An antibody Fv against nitrogen regulatory protein P-II

The starting design was an antibody Fv whose loops rested on a largely helical patch of bacterial nitrogen regulatory protein P-II. All structures and binding effects here were computed, and none was tested experimentally.

The target: MKKLEIIIQPEKLEALKTILDASNVSGIMISNIMGYGNQKGHKQFYRGAEYSVNLLPKIKVETVVEPEVAEPLIRKIVEEIKTGAYGDGKIFVYEVQDAVRIRTGERGSAAL

The starting design: VH: QVELVQSGAEVKKPGESLKISCKGSGYTDETFLIGWVRQAPGKGLEWMGIIRPSDSNTRYSPSFQGQVTISADKSISTAYLQWSSLKASDTAMYYCATWDSYTVALAYWGQGTLVTVSS VL: DIALTQPASVSGSPGQSITISCTGTSSDVLSKSFLSWYQQHPGKAPKLMIYDFNKRPSGVSNRFSGSKSGNTASLTISGLQAEDEADYYCSSTKLQQLIFVFGGGTKLTVL

In silico complex, binder last:
């Protein structure tokens, strides 16, 4: 099984949800996060001094899929979310050894 | 390049068991899947189910759940389609095909196995 | 439940263009799936002709093209040739479950 950790700009969340729903994935976890990187951040002042804050809001979406689903799903996400600009995001792919549904004790693909 | 070779044609009577095979000539990994498709004489294609031989994960069409058994032996890259008790209505051509993650389609097909069930 | 509707038959003359339709029975069916087209000559296994609505596998003639409009996918064959006479099936699947649905098939006759 594969876990996809998808980091995107907040305005892309609805497009991503549509893609994931259309791919019939078995569950989605969504988190608000702050990204730190090379993009210019906010300026703020503290006690008369100017500071630059390089923290930008991002959305993290996590889902676990069957091994054969990962590549076609990644391809579809890239095609639909990509703008070509900095900050388009990243997808991290993890190997998942097992999954357990708490209610039933079902394991692996049955737990998805 | 994937090549699928199916077992030969079968002539059976109602109530008999049968197991037909589909051998792949490719290296098996966790994204290699073999599906089964039925075609009754003069009729269209019907999806039966698919197996991932690496872990024997099997997904059946609702129409065929409990009607057949799909299994695999990953050590020889072979999938099987099995009936415990054949019916005359099981008379059909049976194809195996590989799902391909790039095309998200059934990219490679076996030659077919004709199964005839008659008294 | 998802079903795909195709015309039972279509015909055309050599050199013409013809189109075979494939319509989902529920709205948004095709917008949420992957669709492929297969050619089957009598006594032969099906051959993948189009995948992901409009893409051709290597070795498939560019006379074959696919398109989608709303809940209908179309296979177009231009420059019709005698060897194009065959049965044509559309098929859809959703990721994760990998349950394929086939259309009923369309017999193409070249007159």
């Amino acid at each position: 099984m594969k876990k996809l950790e998808i980091i995107i700009q907040p305005e892309k969340l609805e497009a991503l949800k549509t893609i994931l729903d259309a791919s019939n994935v078995s569950g989605i976890m969504i988190s608000n996060i702050m990204g730190y990187g090379n993009q210019k951040g906010h300026k703020q002042f503290y006690r008369g001094a100017e500071y630059s804050v390089n923290l930008l809001p991002k959305i993290k979406v996590e889902t676990v899929v069957e091994p054969e689903v990962a590549e076609p799903l990644i391809r579809k996400i890239v095609e639909e979310i990509k703008t070509g600009a900095y900050g388009d995001g990243k997808i991290f792919v993890y190997e998942v050894q097992d999954a357990v549904r708490i209610r039933t004790g079902e394991r692996g693909s049955a737990a998805l | 390049q994937v090549e699928l070779v199916q077992s030969g044609a079968e002539v059976k009577k109602p109530g008999e068991s049968l197991k037909i095979s589909c051998k792949g000539s490719g290296y098996t990994d966790e994204t290699f899947l073999i599906g089964w498709v039925r075609q009754a004489p003069g009729k269209g294609l019907e999806w039966m189910g698919i197996i991932r031989p690496s872990d024997s994960n099997t997904r059946y069409s609702p129409s065929f759940q409990g009607q057949v058994t799909i299994s695999a032996d990953k050590s020889i890259s072979t999938a099987y389609l099995q009936w415990s008790s054949l019916k005359a209505s099981d008379t059909a051509m049976y194809y195996c095909a590989t799902w391909d993650s790039y095309t998200v389609a059934l990219a490679y097909w076996g030659q077919g196995t004709l199964v005839t069930v008659s008294s | 439940d998802i079903a795909l509707t195709q015309p039972a038959s279509v015909s055309g003359s050599p050199g013409q263009s013809i189109t075979i339709s494939c319509t989902g029975t529920s709205s948004d069916v095709l917008s949420k799936s992957f669709l492929s087209w297969y050619q089957q000559h009598p006594g032969k296994a099906p051959k993948l002709m189009i995948y992901d609505f409009n893409k051709r596998p290597s070795g498939v003639s560019n006379r074959f093209s696919g398109s989608k409009s709303g809940n209908t996918a179309s296979l177009t064959i231009s420059g019709l040739q005698a060897e194009d006479e065959a049965d044509y099936y559309c098929s859809s699947t959703k990721l994760q479950q990998l349950i394929f649905v086939f259309g009923g098939g369309t017999k193409l006759t070249v007159l």

Numbering runs sequentially along each chain. Antibody residues are marked VH or VL, and unmarked residues are the target's. VH Arg52 formed salt bridges with Glu66 and Glu68, while VL Leu95 lay against Ser23, Val69, Pro72 and Leu73. Each design was made from the best so far, called the template.

The first design was VH p.Thr31Leu + VH p.Arg52Gly + VH p.Asn57Ser + VL p.Leu98Tyr. Besides the arginine's bridges, the threonine had touched Pro67 and Glu68, and the leucine Glu68. At a quick pass, this seemed to hurt predicted binding badly. No reliable pose emerged, possibly because two glutamates had lost a positive partner.

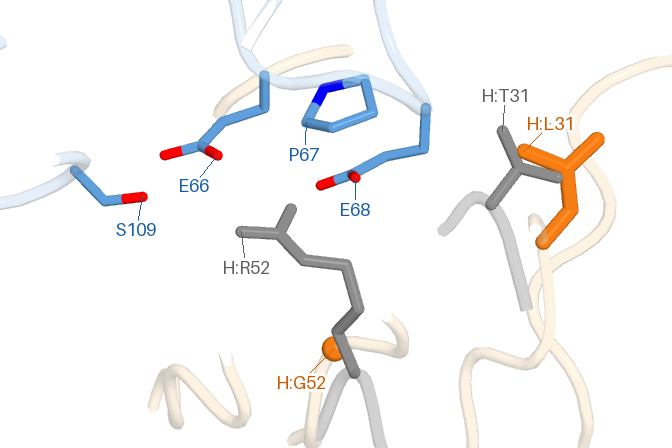
VH p.Arg52Gly + VH p.Thr31Leu laid onto the earlier pose near Glu66 and Glu68, with old side chains gray, new ones orange and target residues blue. Here and below, any dashes link polar atoms that lie close in one sampled model; the text counts only contacts that most of the models share.

Next, VH p.Arg52Val + VH p.Arg59Phe + VL p.Ser33Tyr + VL p.Leu95Phe replaced both arginines bridging Glu68 and the leucine on Val69. It would seem that this left predicted affinity far lower. The pose was again uncertain; hydrophobic groups probably compensated poorly for the target's negative charge.

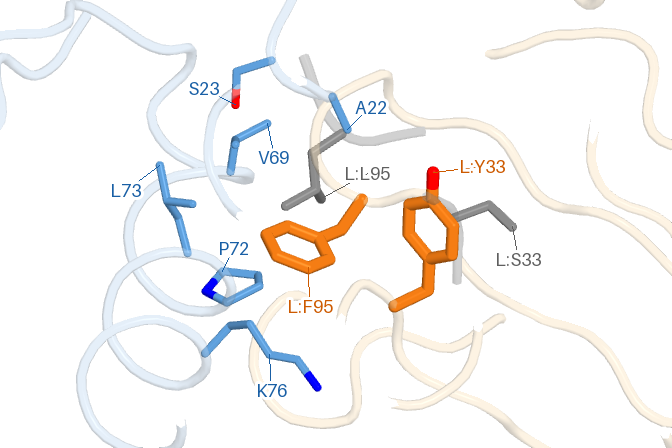
VL p.Leu95Phe + VL p.Ser33Tyr near Ala22, Val69 and Pro72.

VH p.Arg59Lys + VH p.Ser101Val + VH p.Tyr102Arg + VL p.Leu95Ile altered a Glu68 partner, two residues with backbone hydrogen bonds to Arg75, and that same leucine. In modelled binding, this was a large step backward from the template. Without a dependable pose, the cause stayed unclear.

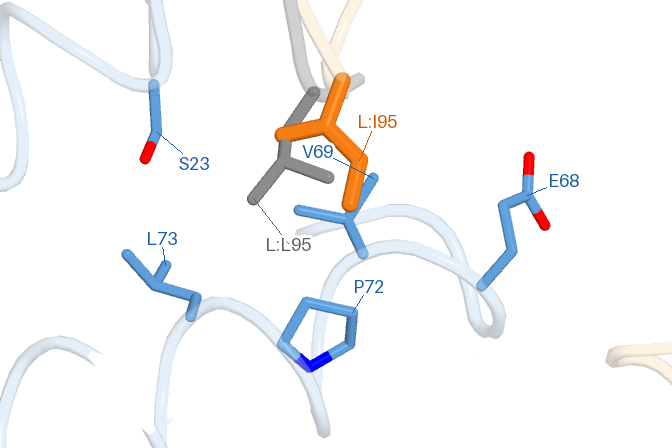
VL p.Leu95Ile near Val69, Pro72 and Leu73.

VH p.Ser101Lys changed only the CDR-H3 serine resting on Pro72. On a quick look, it seemed to help predicted binding, and it was carried forward. The lysine kept the backbone bond to Arg75 and, with VH Tyr102, settled against Glu71. Its charge may have suited that acidic neighbour, although no salt bridge appeared.

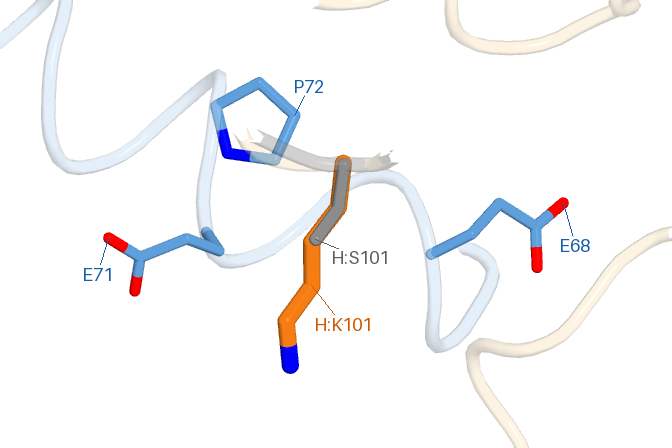
VH p.Ser101Lys near Glu68, Glu71 and Pro72.

In VH p.Trp99Arg + VL p.Phe34Tyr + VL p.Leu95Met + VL p.Leu98Arg, the outgoing VH Trp99 and VL Leu98 had touched Glu68, VL Phe34 Lys76, and VL Leu95 Ser23, Val69 and Pro72. These edits appeared to leave computed affinity higher, giving a new template. VH Arg99 hydrogen-bonded to Glu68's backbone, VL Arg98 bridged Glu66 and Glu68, VL Tyr34 bonded to Ser23, and VL Met95 covered Val69 and Pro72. Together, these contacts plausibly outweighed the loss of VH Arg59's salt bridge.

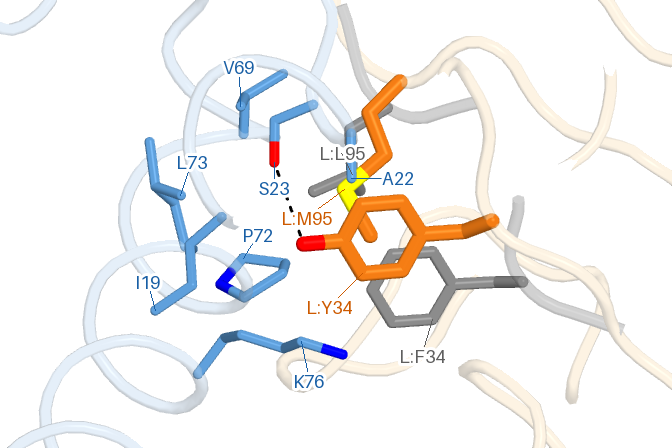
VL p.Leu95Met + VL p.Phe34Tyr near Ser23, Pro72 and Lys76.

VL p.Lys94Leu replaced a lysine lying against Asn24. For predicted binding it was neither gain nor loss, and the template stayed. Leucine made the same contact, suggesting that charge mattered little there.

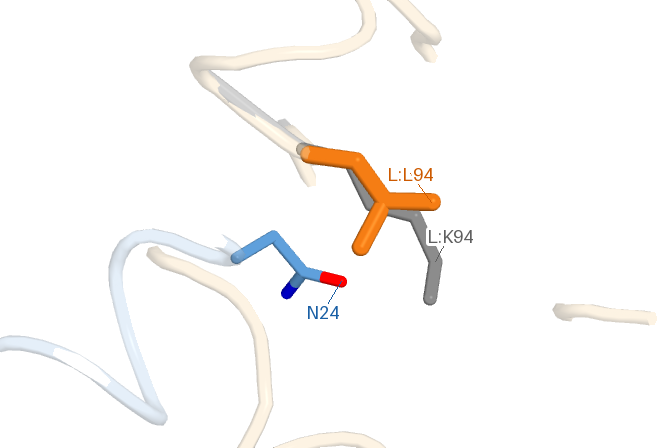
VL p.Lys94Leu beside Asn24.

Then came VH p.Thr31Ile + VH p.Arg52Ser + VH p.Val104Asp + VL p.Lys55Phe. The threonine and arginine had engaged the Glu66 to Glu68 stretch, the valine had grazed Glu68, and the lysine had bridged Glu79. In brief, predicted binding seemed to suffer greatly. VH Ile31 and VH Ser52 made no lasting contact, and VL Phe55 merely leaned on Glu79. A new bridge from VH Asp104 to Lys76 apparently could not repay those lost.

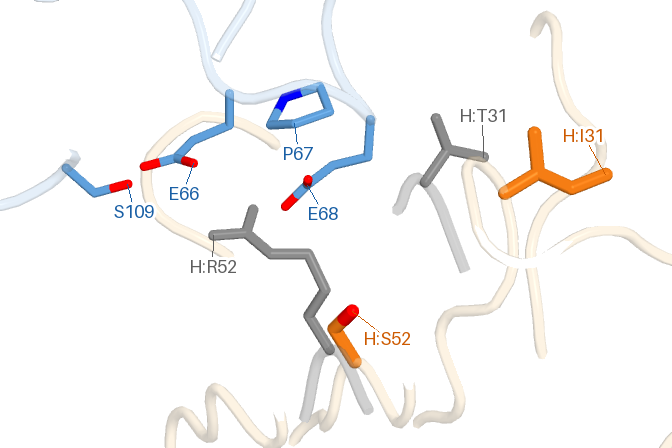
VH p.Arg52Ser + VH p.Thr31Ile near Glu66, Pro67 and Glu68.

VH p.Thr31Asp + VH p.Asn57Asp + VH p.Tyr102Leu + VL p.Gln96Asn changed residues beside Pro67, Ser109 and Arg75, plus a glutamine bonded to the backbones of Ser23 and Glu66. Expected affinity, it seemed, ended far lower. The shorter VL Asn96 held only Asn24, and VH Asp57 sat near Glu66, so lost reach and charge repulsion were both plausible causes.

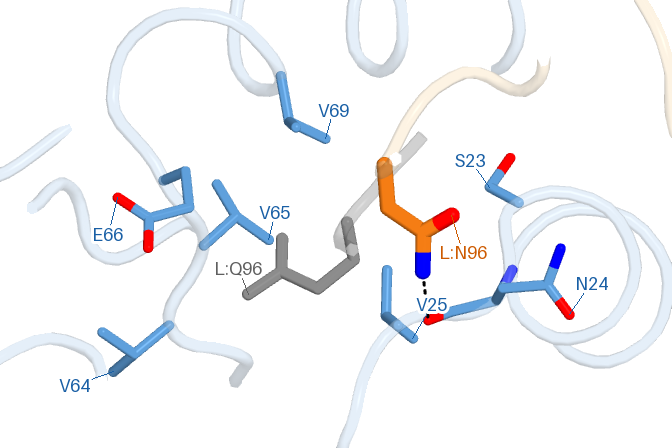
VL p.Gln96Asn near Ser23, Asn24 and Glu66.

VH p.Lys101Gly + VL p.Tyr34His + VL p.Met95Leu + VL p.Arg98Phe replaced a lysine by now only brushing Glu71 and Pro72, along with partners of Ser23, Pro72 and the Glu66/Glu68 pair. For computed binding, this was a step backward. Phenylalanine touched Glu68 without salt bridges, histidine kept only Ser23, and leucine left Pro72. Any of these losses could have contributed.

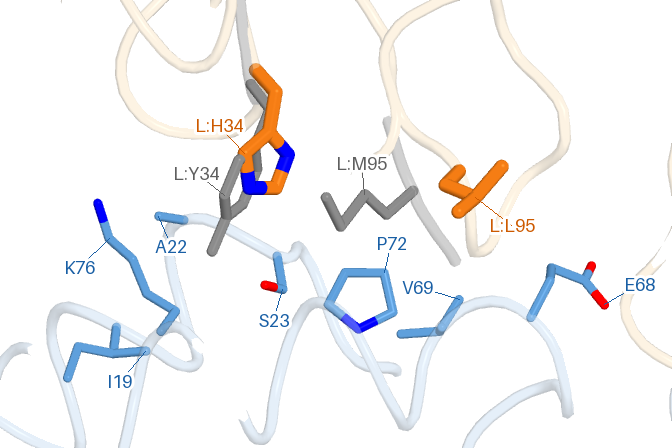
VL p.Tyr34His + VL p.Met95Leu near Ser23, Val69 and Pro72.

VH p.Arg52Lys + VH p.Tyr102Arg + VL p.Tyr34His + VL p.Tyr51Arg changed a glutamate-bridging arginine, the tyrosines on Arg75 and Ser23, and a framework tyrosine off the interface. A quick reading suggested severe harm to predicted binding. VH Lys52 preserved both bridges, so likelier causes were VH Arg102 repelling Arg75 and VL His34 losing Ala22, Lys76 and the Ser23 hydrogen bond.

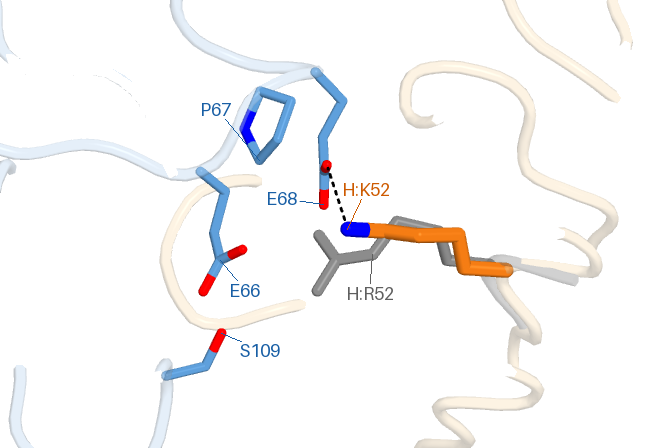
VH p.Arg52Lys near Glu66 and Glu68.

VL p.Ser33Thr added a methyl group to a residue skimming Ala22 and Asn24. It would seem that predicted affinity stayed where it was, as did the template. Threonine only grazed Ala22, probably too lightly to matter.

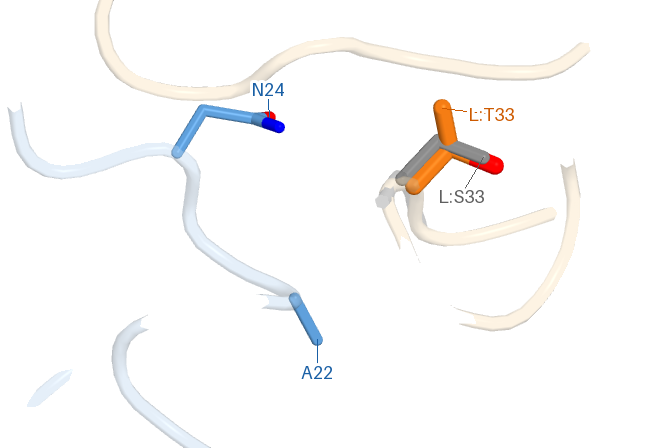
VL p.Ser33Thr near Ala22 and Asn24.

VL p.Lys32Arg exchanged a lysine that had a backbone hydrogen bond to Asn24. Modelled binding neither gained nor lost, and the template was retained. Arginine made only glancing contacts, hinting that the bond was dispensable.

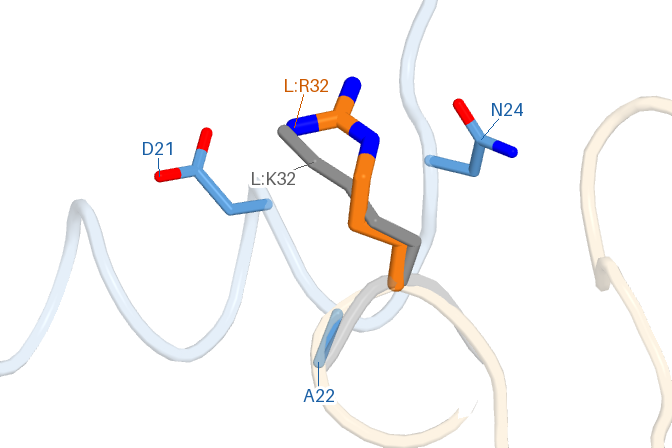
VL p.Lys32Arg near Asp21, Ala22 and Asn24.

VH p.Lys101Ser + VL p.Tyr34Phe + VL p.Met95Leu + VL p.Arg98Leu restored starting residues at sites facing Glu71, Ser23, Pro72 and the glutamate pair. In short, this seemed to hurt computed binding greatly. VL Phe34 kept only Lys76, and VL Leu98 scarcely reached Glu68. VH Arg99 remained, but apparently could not make up for the missing polar contacts.

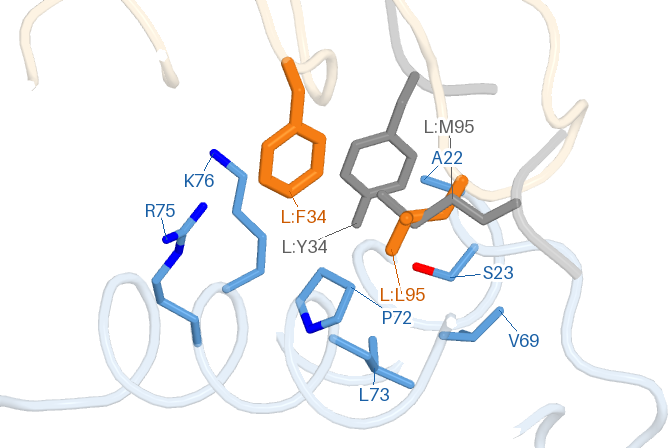
VL p.Met95Leu + VL p.Tyr34Phe near Ser23, Pro72 and Lys76.

VH p.Tyr102Ser + VL p.Tyr34His + VL p.Met95Leu + VL p.Phe100Tyr altered partners of Arg75, Ser23 and Pro72, plus a phenylalanine without stable contact. This appeared to leave predicted affinity lower. Serine still touched Arg75, but histidine hardly met the target and leucine shifted off Pro72. With VL Arg98 intact, looser packing was a likely explanation.

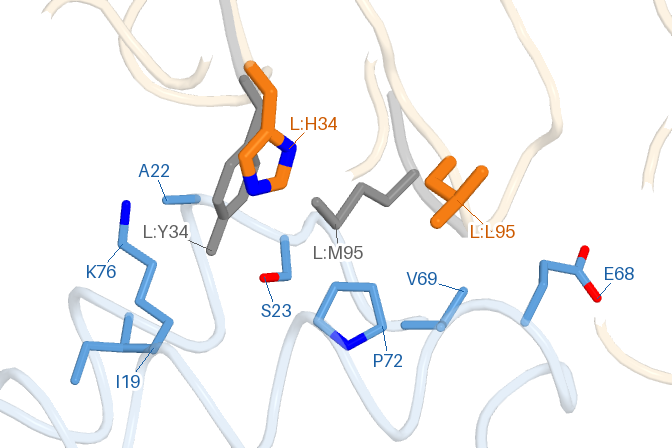
VL p.Met95Leu + VL p.Tyr34His near Ala22, Ser23 and Pro72.

VH p.Val104Met + VL p.Ser33Thr + VL p.Tyr34Trp + VL p.Lys94Leu combined two previously tried edits with changes to the valine grazing Glu68 and the tyrosine on Ala22, Ser23 and Lys76. In predicted binding, it improved on the template and replaced it. Tryptophan kept the Ser23 hydrogen bond while reaching Pro72, and methionine lay against Glu68. These larger side chains may have filled the interface better, since the other edits had been neutral singly, but neither was tested alone.

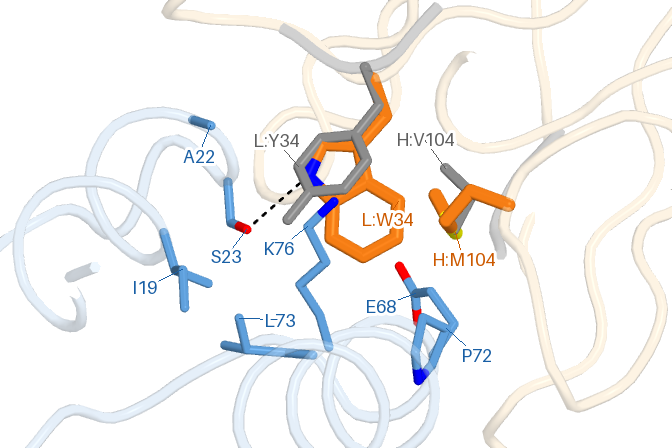
VL p.Tyr34Trp + VH p.Val104Met near Ser23, Glu68 and Pro72.

VH p.Met104Val + VL p.Trp34Phe + VL p.Met95Leu + VL p.Arg98Phe replaced those two larger residues, the methionine on Val69 and Pro72, and an arginine bridging the glutamate pair. At a glance, predicted binding seemed to fall sharply. VL Phe34 touched only Lys76, and VL Phe98 met Glu68 and Val69 without offering a charge. The return of VH Arg59's bridge was apparently insufficient compensation.

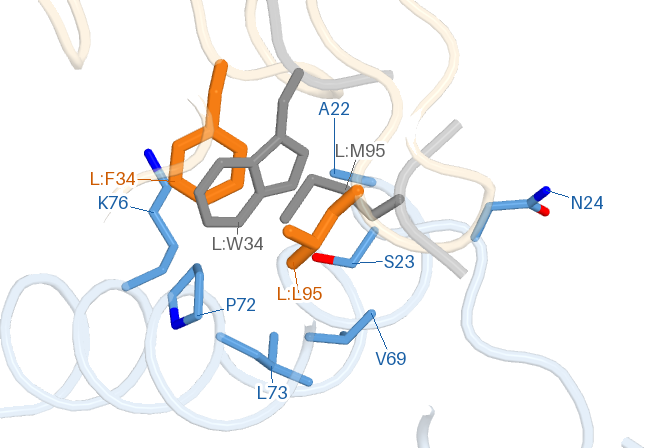
VL p.Met95Leu + VL p.Trp34Phe near Ser23, Pro72 and Lys76.

The best design therefore carried VH p.Trp99Arg + VH p.Ser101Lys + VH p.Val104Met + VL p.Ser33Thr + VL p.Phe34Trp + VL p.Lys94Leu + VL p.Leu95Met + VL p.Leu98Arg. It was predicted to bind far better than the start, with a confidently modelled interface.

Its sequence: VH: QVELVQSGAEVKKPGESLKISCKGSGYTDETFLIGWVRQAPGKGLEWMGIIRPSDSNTRYSPSFQGQVTISADKSISTAYLQWSSLKASDTAMYYCATRDKYTMALAYWGQGTLVTVSS VL: DIALTQPASVSGSPGQSITISCTGTSSDVLSKTWLSWYQQHPGKAPKLMIYDFNKRPSGVSNRFSGSKSGNTASLTISGLQAEDEADYYCSSTLMQQRIFVFGGGTKLTVL

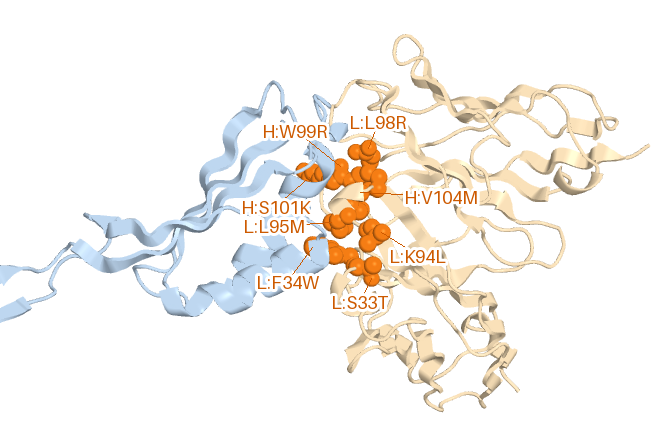
The final complex, with the target pale blue, the antibody pale orange and side chains that differ from the start as orange spheres.

Overall, the predictions favored positive charge around Glu66 and Glu68, with VH Arg52 and VL Arg98 forming salt bridges and VH Arg99 bonding to the backbone, plus VH Lys101 near Glu71. Across Ala22, Ser23, Val69 and Pro72, they favored a large aromatic hydrogen-bond donor, VL Trp34, beside flexible, hydrophobic VL Met95. The best design also had VH Met104 against Glu68 and kept VL Gln96, long enough to reach Glu66's backbone. Designs fared worse when they removed the charge of VH Arg52 or VL Arg98, put like charges near Glu66 or Arg75, shortened VL Gln96, or used histidine or phenylalanine at VL position 34. Most of these preferences came from combined edits, so they supported the overall pattern more firmly than any single residue.